The starting design was a 117-residue nanobody set against a peptidase A2 domain-containing protein from Leptolyngbyaceae. All structures and binding effects described here came from computation, and none was measured in an experiment.

Target sequence: MSSKSIYRLQRYGTLFILRAVVMGETEDSRVLRLLVDTGSSFTVLSATILREIGCQADLSTRKISIMAAGGMIQAPTLQVPSFHCLGQQVENFRAIALDLPFNPLVNGLLGVDFLDRCGAVIDIKKSEIRVQPE

Starting nanobody: QVQLQESGGGLVQAGGSLRLSCAASGSTSGIIRMGWYRQAPGKQRELVAVIFFEETYYADSVKGRFTISRDNAKNTVYLQMDSLRPEDTAVYYCNAVDAENRFSAYWGQGTQVTVSS

Co-folded model of the target and the binder:
Amino acid sequence: MSSKSIYRLQRYGTLFILRAVVMGETEDSRVLRLLVDTGSSFTVLSATILREIGCQADLSTRKISIMAAGGMIQAPTLQVPSFHCLGQQVENFRAIALDLPFNPLVNGLLGVDFLDRCGAVIDIKKSEIRVQPE
Amino acid sequence: QVQLQESGGGLVQAGGSLRLSCAASGSTSGIIRMGWYRQAPGKQRELVAVIFFEETYYADSVKGRFTISRDNAKNTVYLQMDSLRPEDTAVYYCNAVDAENRFSAYWGQGTQVTVSS
Repeated sequence: MSSKSIYRLQRYGTLFILRAVVMGETEDSRVLRLLVDTGSSFTVLSATILREIGCQADLSTRKISIMAAGGMIQAPTLQVPSFHCLGQQVENFRAIALDLPFNPLVNGLLGVDFLDRCGAVIDIKKSEIRVQPE
Repeated sequence: QVQLQESGGGLVQAGGSLRLSCAASGSTSGIIRMGWYRQAPGKQRELVAVIFFEETYYADSVKGRFTISRDNAKNTVYLQMDSLRPEDTAVYYCNAVDAENRFSAYWGQGTQVTVSS
């Protein structure tokens, strides 16, 4: 595990992007590019990518109401066996499985649920994020 | 709140070229991504190419033949289509994604491209 506490963010205008790794049921993994989004309470991951690693919704999958651009929608939540981001590894990480219009170049949003878990401090001027080490 | 106007479609012989343009107007300051989709008769709309700042993505079926580019001063995106094939026949739609409106997607009206053999 990483002992690093400061991570550089890739900056696109006023947007900040980082990489995360998700591992599915068959130990398949994918690298995701996520927007750091303090305006999102929940982390959102590409439903397409999650399906490709064996994580997909069925009729029993829990759904939650979220506010999207066109109003309230129902979106499934899934547990992902392993989620690695900002030097933190979280087993059975629960995220919203939803494809957003900026796919495939960006694969989701890193929300306050994860940022709060790792004690994140975002330095806008330096394009960096500091987290508490695991 | 964003309007997209496509132009440049038409009829062309196989092996030929066309250049599509899409001009964005209205509240354009939040647009982070523009792109082209296409829909052939009886098929679902598919992604052709997108541009996100300096990064580009192309569908495998058009890679090496199509080039997307952007003129930021004119808020215009272009699709240069070379070595056209009959299977490229479709209505081509311009698309934009607006980060200031929770990643809303906007669509143009579409422009017909017909490639005859």

Residues are numbered sequentially along each chain, not by an antibody scheme. In CDR2, Phe52 lay against target Tyr12, Leu15, Ile17, Leu105 and Val106, with Phe53 and Glu55 also meeting Tyr12. Binder Arg33, Leu47, Val50, Tyr57, Val97 and Ala105 lined the target loop from Pro101 to Leu105. In CDR3, Phe103 reached target Leu35, Phe102 and Leu109.

The first mutant was V50K/F53N. Val50 had rested on target Leu105, and Phe53 on Tyr12 and Gly13. The mutant was predicted to stick far worse than the starting design, which remained the working design. No reliable pose emerged. Both mutations put polar groups where nonpolar ones had packed, so either could have been responsible.

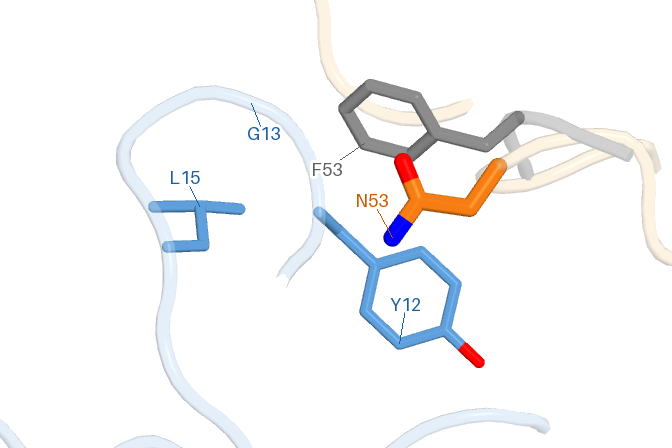
F53N, laid onto the earlier pose, with the old side chain gray, the new one orange, and target Tyr12, Gly13 and Leu15 blue. Each close-up shows one of several predicted models, with close polar atoms joined by dashes; the text follows the consensus of the predictions, so the two can differ.

A99R/R102F changed CDR3, where Ala99 had grazed target Leu15 and Arg102 had leaned on Ala69. The modelled interface was plausibly more stable, and this became the working design. Arg99 only brushed target Thr14 and Leu15, while the new Phe102 settled against target Leu35, Phe102 and Leu109. Binder Phe103 left Leu35 and Phe102 and gained Ile66 and Ala68, Asn101 took up Ala69, and Phe52 lost Leu105. Neighbouring phenylalanines probably covered this hydrophobic surface more fully, although neither mutation was tested alone.

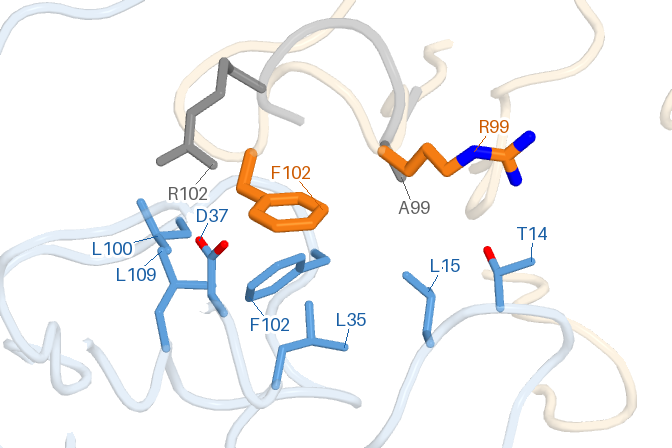
R102F and A99R near target Thr14, Leu15, Leu35, Phe102 and Leu109.

Y57H altered a CDR2 ring lying on target Pro104 and Leu105. With it in place, predicted binding was about the same, and the working design kept Tyr57. Histidine made the same contacts, suggesting that a smaller ring could serve here.

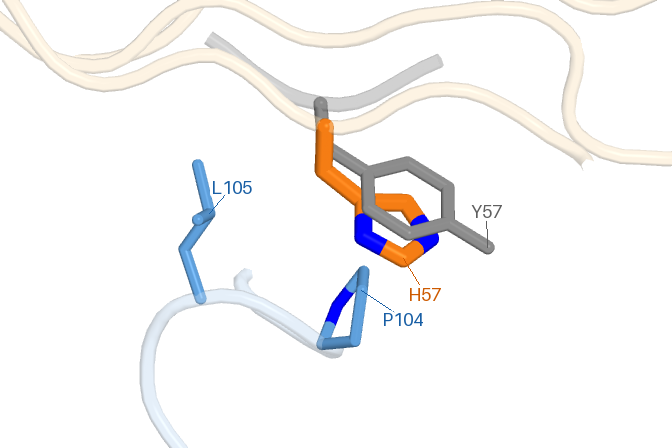
Y57H beside target Pro104 and Leu105.

F103I replaced the ring nestled among target Ile66, Ala68, Ile73, Leu98, Leu100 and Leu109. Judged against the working design, its predicted hold was looser. Isoleucine retained only Ala68 and Leu98. Though hydrophobic, it was probably too short to span the pocket.

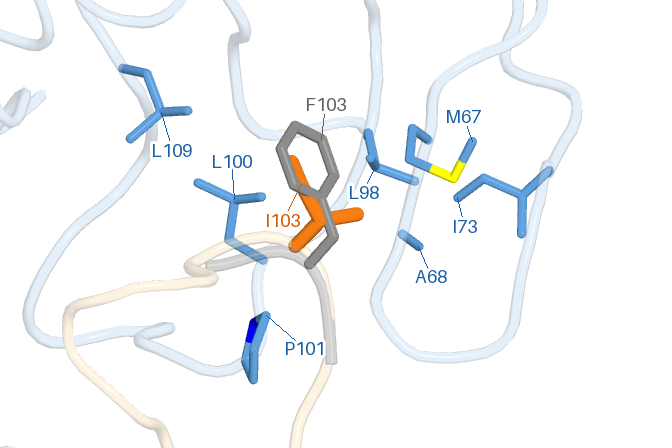
F103I among target Ala68, Ile73, Leu98, Leu100 and Leu109.

In V97F/N101V, the outgoing Val97 had touched target Pro101, and Asn101 had touched Ala69. This binder was expected to stick far worse than the working design, and it could not be placed with confidence. A ring at 97 may have crowded the proline, or valine may have distorted CDR3.

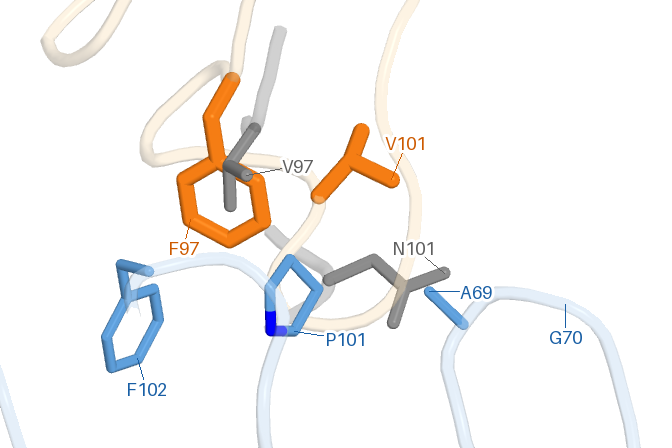
V97F and N101V with target Ala69, Gly70, Pro101 and Phe102.

V50Y/S104E replaced Val50, on target Leu105, and Ser104, at the edge of target Pro101. The predicted interface was far less stable, with no dependable pose. Tyrosine may have been too bulky for the valine's place, but the added charge could also have mattered.

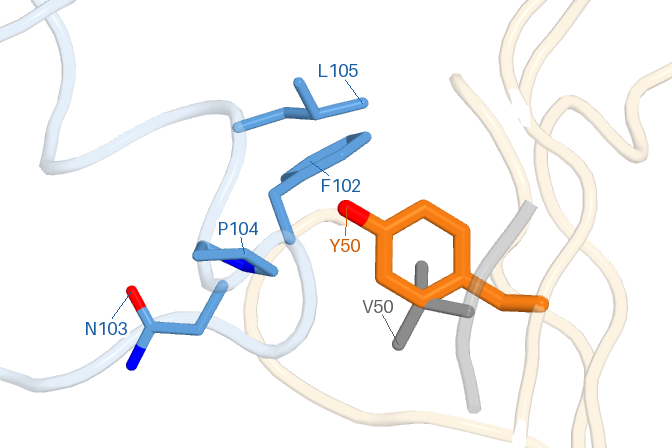
V50Y beside the target loop from Phe102 to Leu105.

N101H changed only the asparagine resting on target Ala69. Computed binding was weaker than for the working design. Histidine found no steady partner, while binder Phe52 regained target Leu105. The ring seemed a poorer fit beside this small target residue.

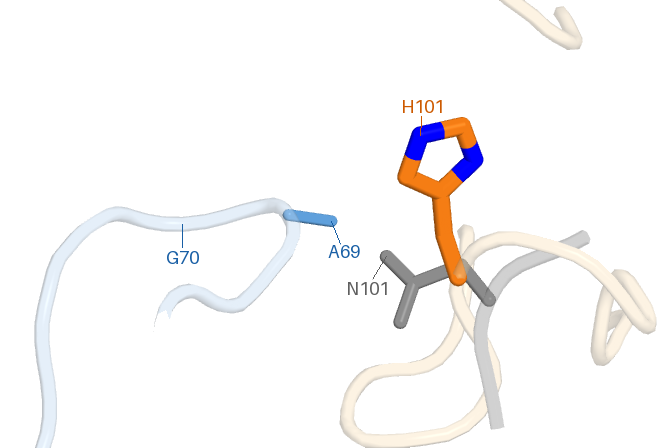
N101H near target Ala69 and Gly70.

F52Y/F53S altered the CDR2 rings, Phe52 on target Tyr12, Leu15, Ile17 and Val106, and Phe53 on Tyr12 and Gly13. The modelled hold was far looser than the working design's, and the pose was uncertain. Burying a hydroxyl at 52 or losing the ring at 53 could each have spoiled the packing.

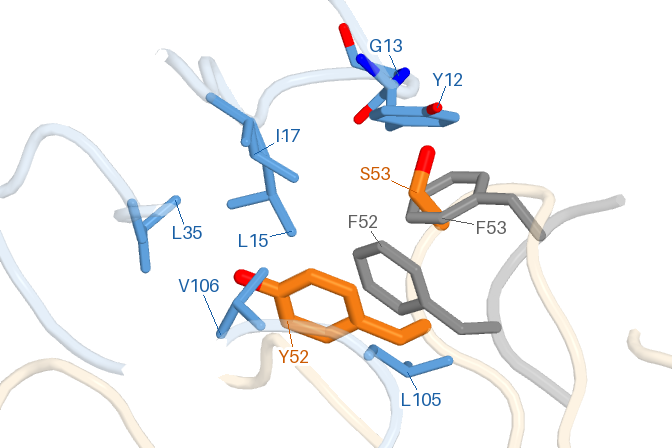
F52Y and F53S with target Tyr12, Gly13, Leu15, Ile17 and Val106.

N101Y/F102W enlarged Asn101, on target Ala69, and binder Phe102, on target Leu35, Phe102 and Leu109. The mutant was predicted to stick worse than the working design. Tyr101 merely skimmed Ala69, and Trp102 skimmed target Asp37 and Leu109, although Phe52 recovered Leu105. The larger rings apparently failed to seat.

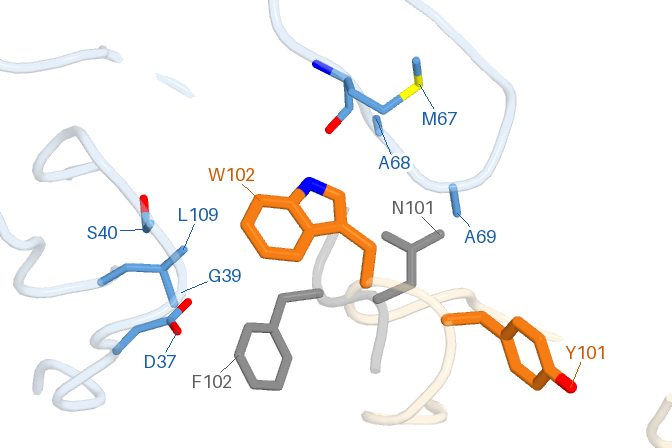
F102W and N101Y near target Asp37, Ala69 and Leu109.

I32W/F52Y changed Ile32 of CDR1, which lay on target Leu15, and Phe52, which shared that leucine. The computed interface was far less stable, and no convincing pose was found. Crowding around Leu15 was one possible cause. Both mutants containing F52Y had now lost their pose, but each carried another mutation.

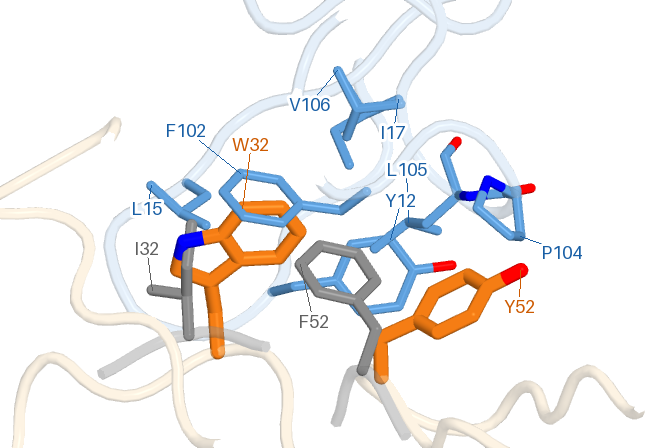
F52Y and I32W around target Tyr12, Leu15, Ile17 and Val106.

N101L put a nonpolar side chain of similar size in place of the asparagine on target Ala69. Predicted binding was far weaker than for the working design. Leucine hardly reached Ala69, and Phe52 again picked up Leu105. These small shifts did not explain so large a drop.

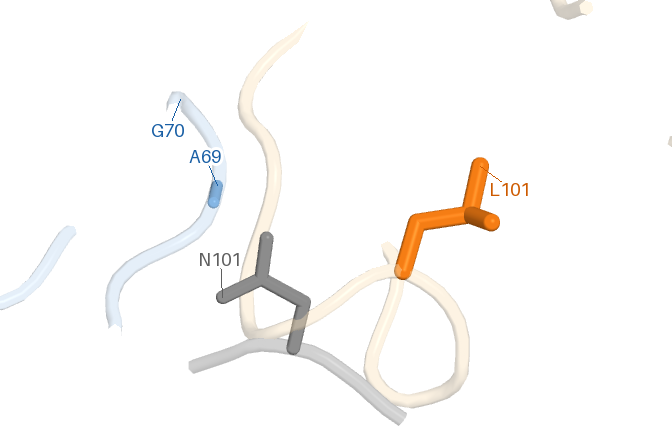
N101L near target Ala69 and Gly70.

N101T tried a small polar residue at the same contact with Ala69. Its predicted hold was looser than the working design's. Threonine only grazed Ala69, and binder Phe102 abandoned target Leu35, Phe102 and Leu109 for Met67. Binder Phe103 gained Leu35, and Arg99 gained Leu15. Since neither similar size nor polarity sufficed, asparagine may have supported a particular CDR3 backbone shape.

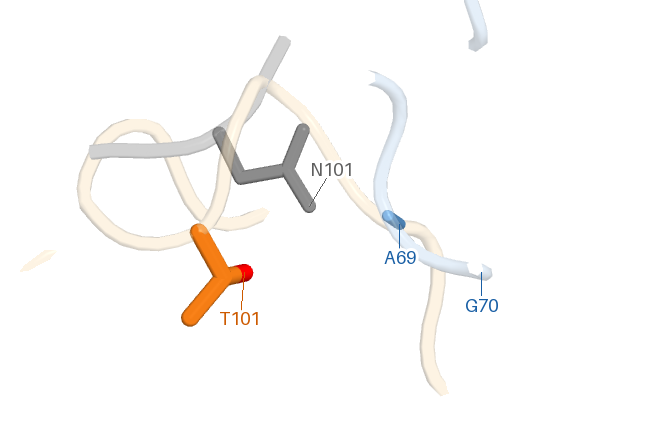
N101T near target Ala69 and Gly70.

V50I/E55R changed Val50, on target Leu105, and Glu55, which packed against and hydrogen-bonded to target Tyr12 and formed a salt bridge with target Arg33. This binder was expected to stick far worse than the working design, and it had no trustworthy pose. Arginine facing arginine would probably turn attraction into repulsion, though the larger residue at 50 could also have contributed.

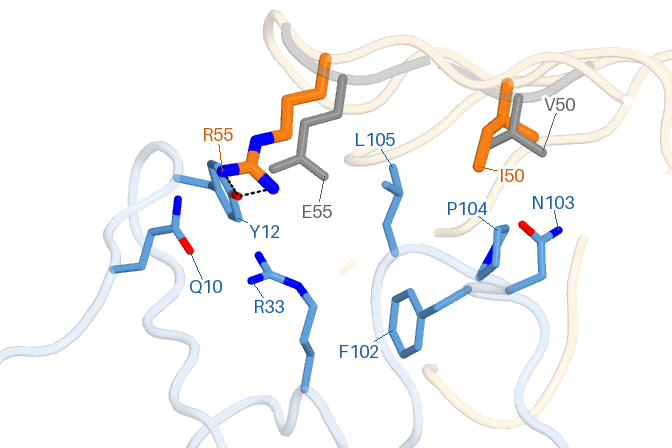
E55R and V50I with target Tyr12, Arg33 and Leu105.

T56A/S104I altered peripheral residues, Thr56 just touching target Leu105 and Ser104 just touching Pro101. The modelled interface was plausibly less stable than the working design's. Ala56 had no lasting contact, Ile104 still only brushed Pro101, and Phe52 regained Leu105. The contacts offered little explanation.

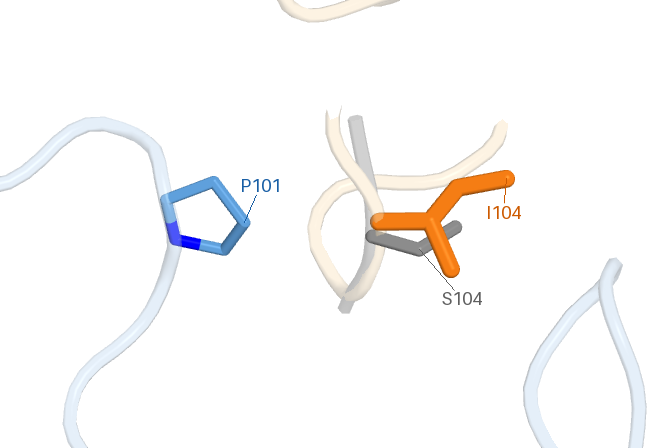
S104I beside target Pro101.

S104K lengthened that same serine near target Pro101 and added a positive charge. Predicted binding was weaker than for the working design. Lys104 reached target Ala69, which Asn101 lost, and Arg99 gained Leu15. Binder Phe102 moved from target Leu35 and Phe102 to Met67 and Ala68. The new contacts probably did not repay the displacement of that ring.

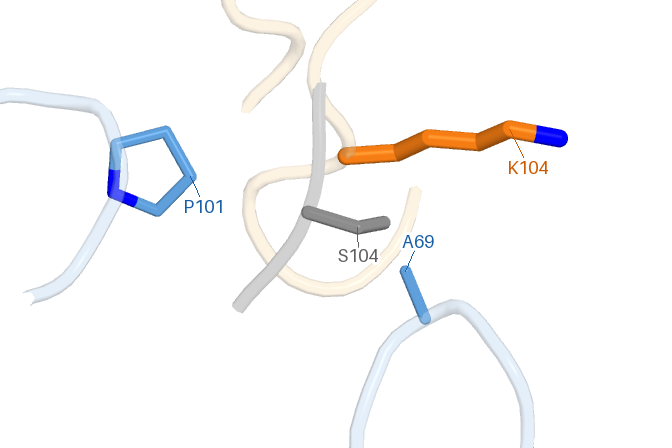
S104K with target Ala69 and Pro101.

F52N removed the ring lying on target Tyr12, Leu15, Ile17 and Val106. Against the working design, the computed hold was far looser, with no credible pose. This single mutation pointed to Phe52 as an anchor, since a short polar amide would cover that hydrophobic patch poorly.

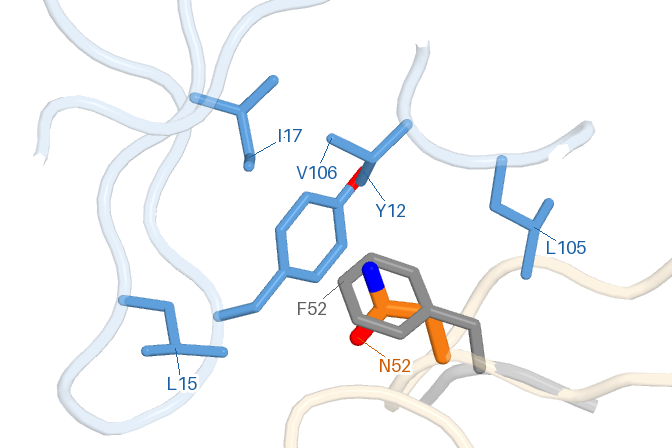
F52N among target Tyr12, Leu15, Ile17, Leu105 and Val106.

F102Q replaced the binder ring on target Leu35, Phe102 and Leu109. The mutant was predicted to stick worse than the working design. Glutamine kept only target Phe102, binder Phe103 lost Ile66, and Phe52 regained Leu105. The ring at 102 probably both packed against the leucines and helped position its neighbour.

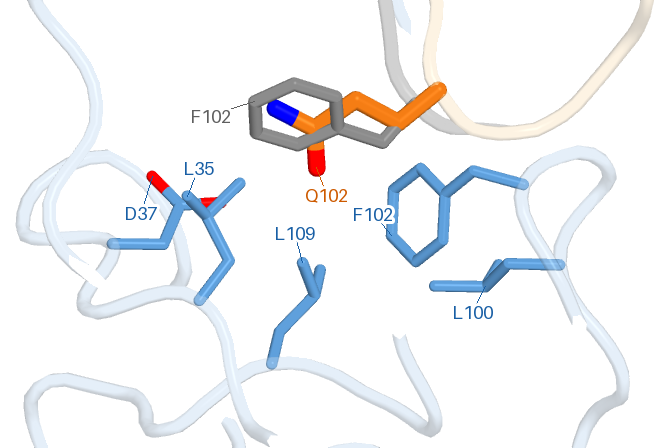
F102Q near target Leu35, Phe102 and Leu109.

D98S changed a CDR3 aspartate that had no steady contact with the target. The predicted interface was plausibly more stable, and this became the working design. Serine made no steady contact either, so direct packing did not explain the gain. Removing the charge may have let the loop settle more favorably.

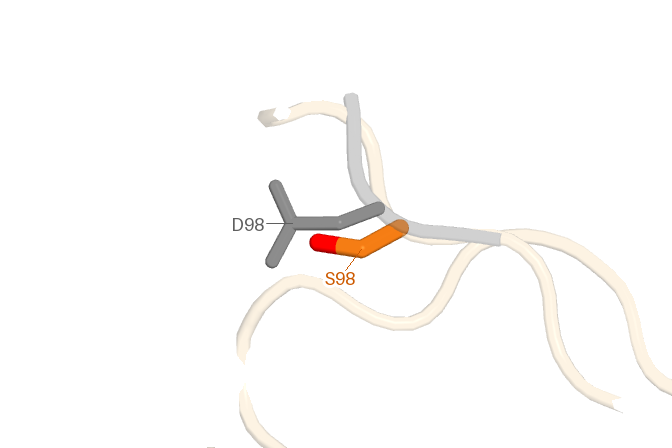
D98S, with no target residue close enough to be drawn.

The best design overall was therefore D98S/A99R/R102F, predicted to bind far better than the start, with moderate confidence in its modelled interface. In it, binder Arg99 hydrogen-bonded to target Thr14, and binder Arg33 to the backbone of target Pro101 and Asn103.

Final nanobody: QVQLQESGGGLVQAGGSLRLSCAASGSTSGIIRMGWYRQAPGKQRELVAVIFFEETYYADSVKGRFTISRDNAKNTVYLQMDSLRPEDTAVYYCNAVSRENFFSAYWGQGTQVTVSS

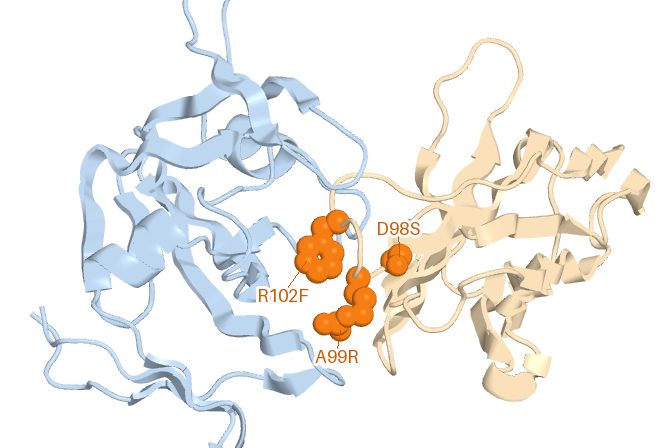
The whole final complex, with the target pale blue, the binder pale orange and the side chains that differ from the start as orange spheres.

For this target, the predictions favored phenylalanine at the main hydrophobic contacts: binder position 52 against target Tyr12, Leu15, Ile17 and Val106, position 102 against Leu35, Phe102 and Leu109, and position 103 in the pocket including Ile66, Ile73 and Leu98. Around these, they favored asparagine at 101 beside target Ala69, serine at 98 and 104, and either tyrosine or histidine at 57. Keeping binder Ile32, Val50, Phe53, Val97 and the Glu55 salt bridge to target Arg33 also looked prudent, though these were changed only in pairs. The predictions weighed against polar replacements at 52 or 102, a shorter side chain at 103, substitutions at 101 and added bulk at 104, and new contacts did not appear to compensate when they came with the ring at 102 out of place.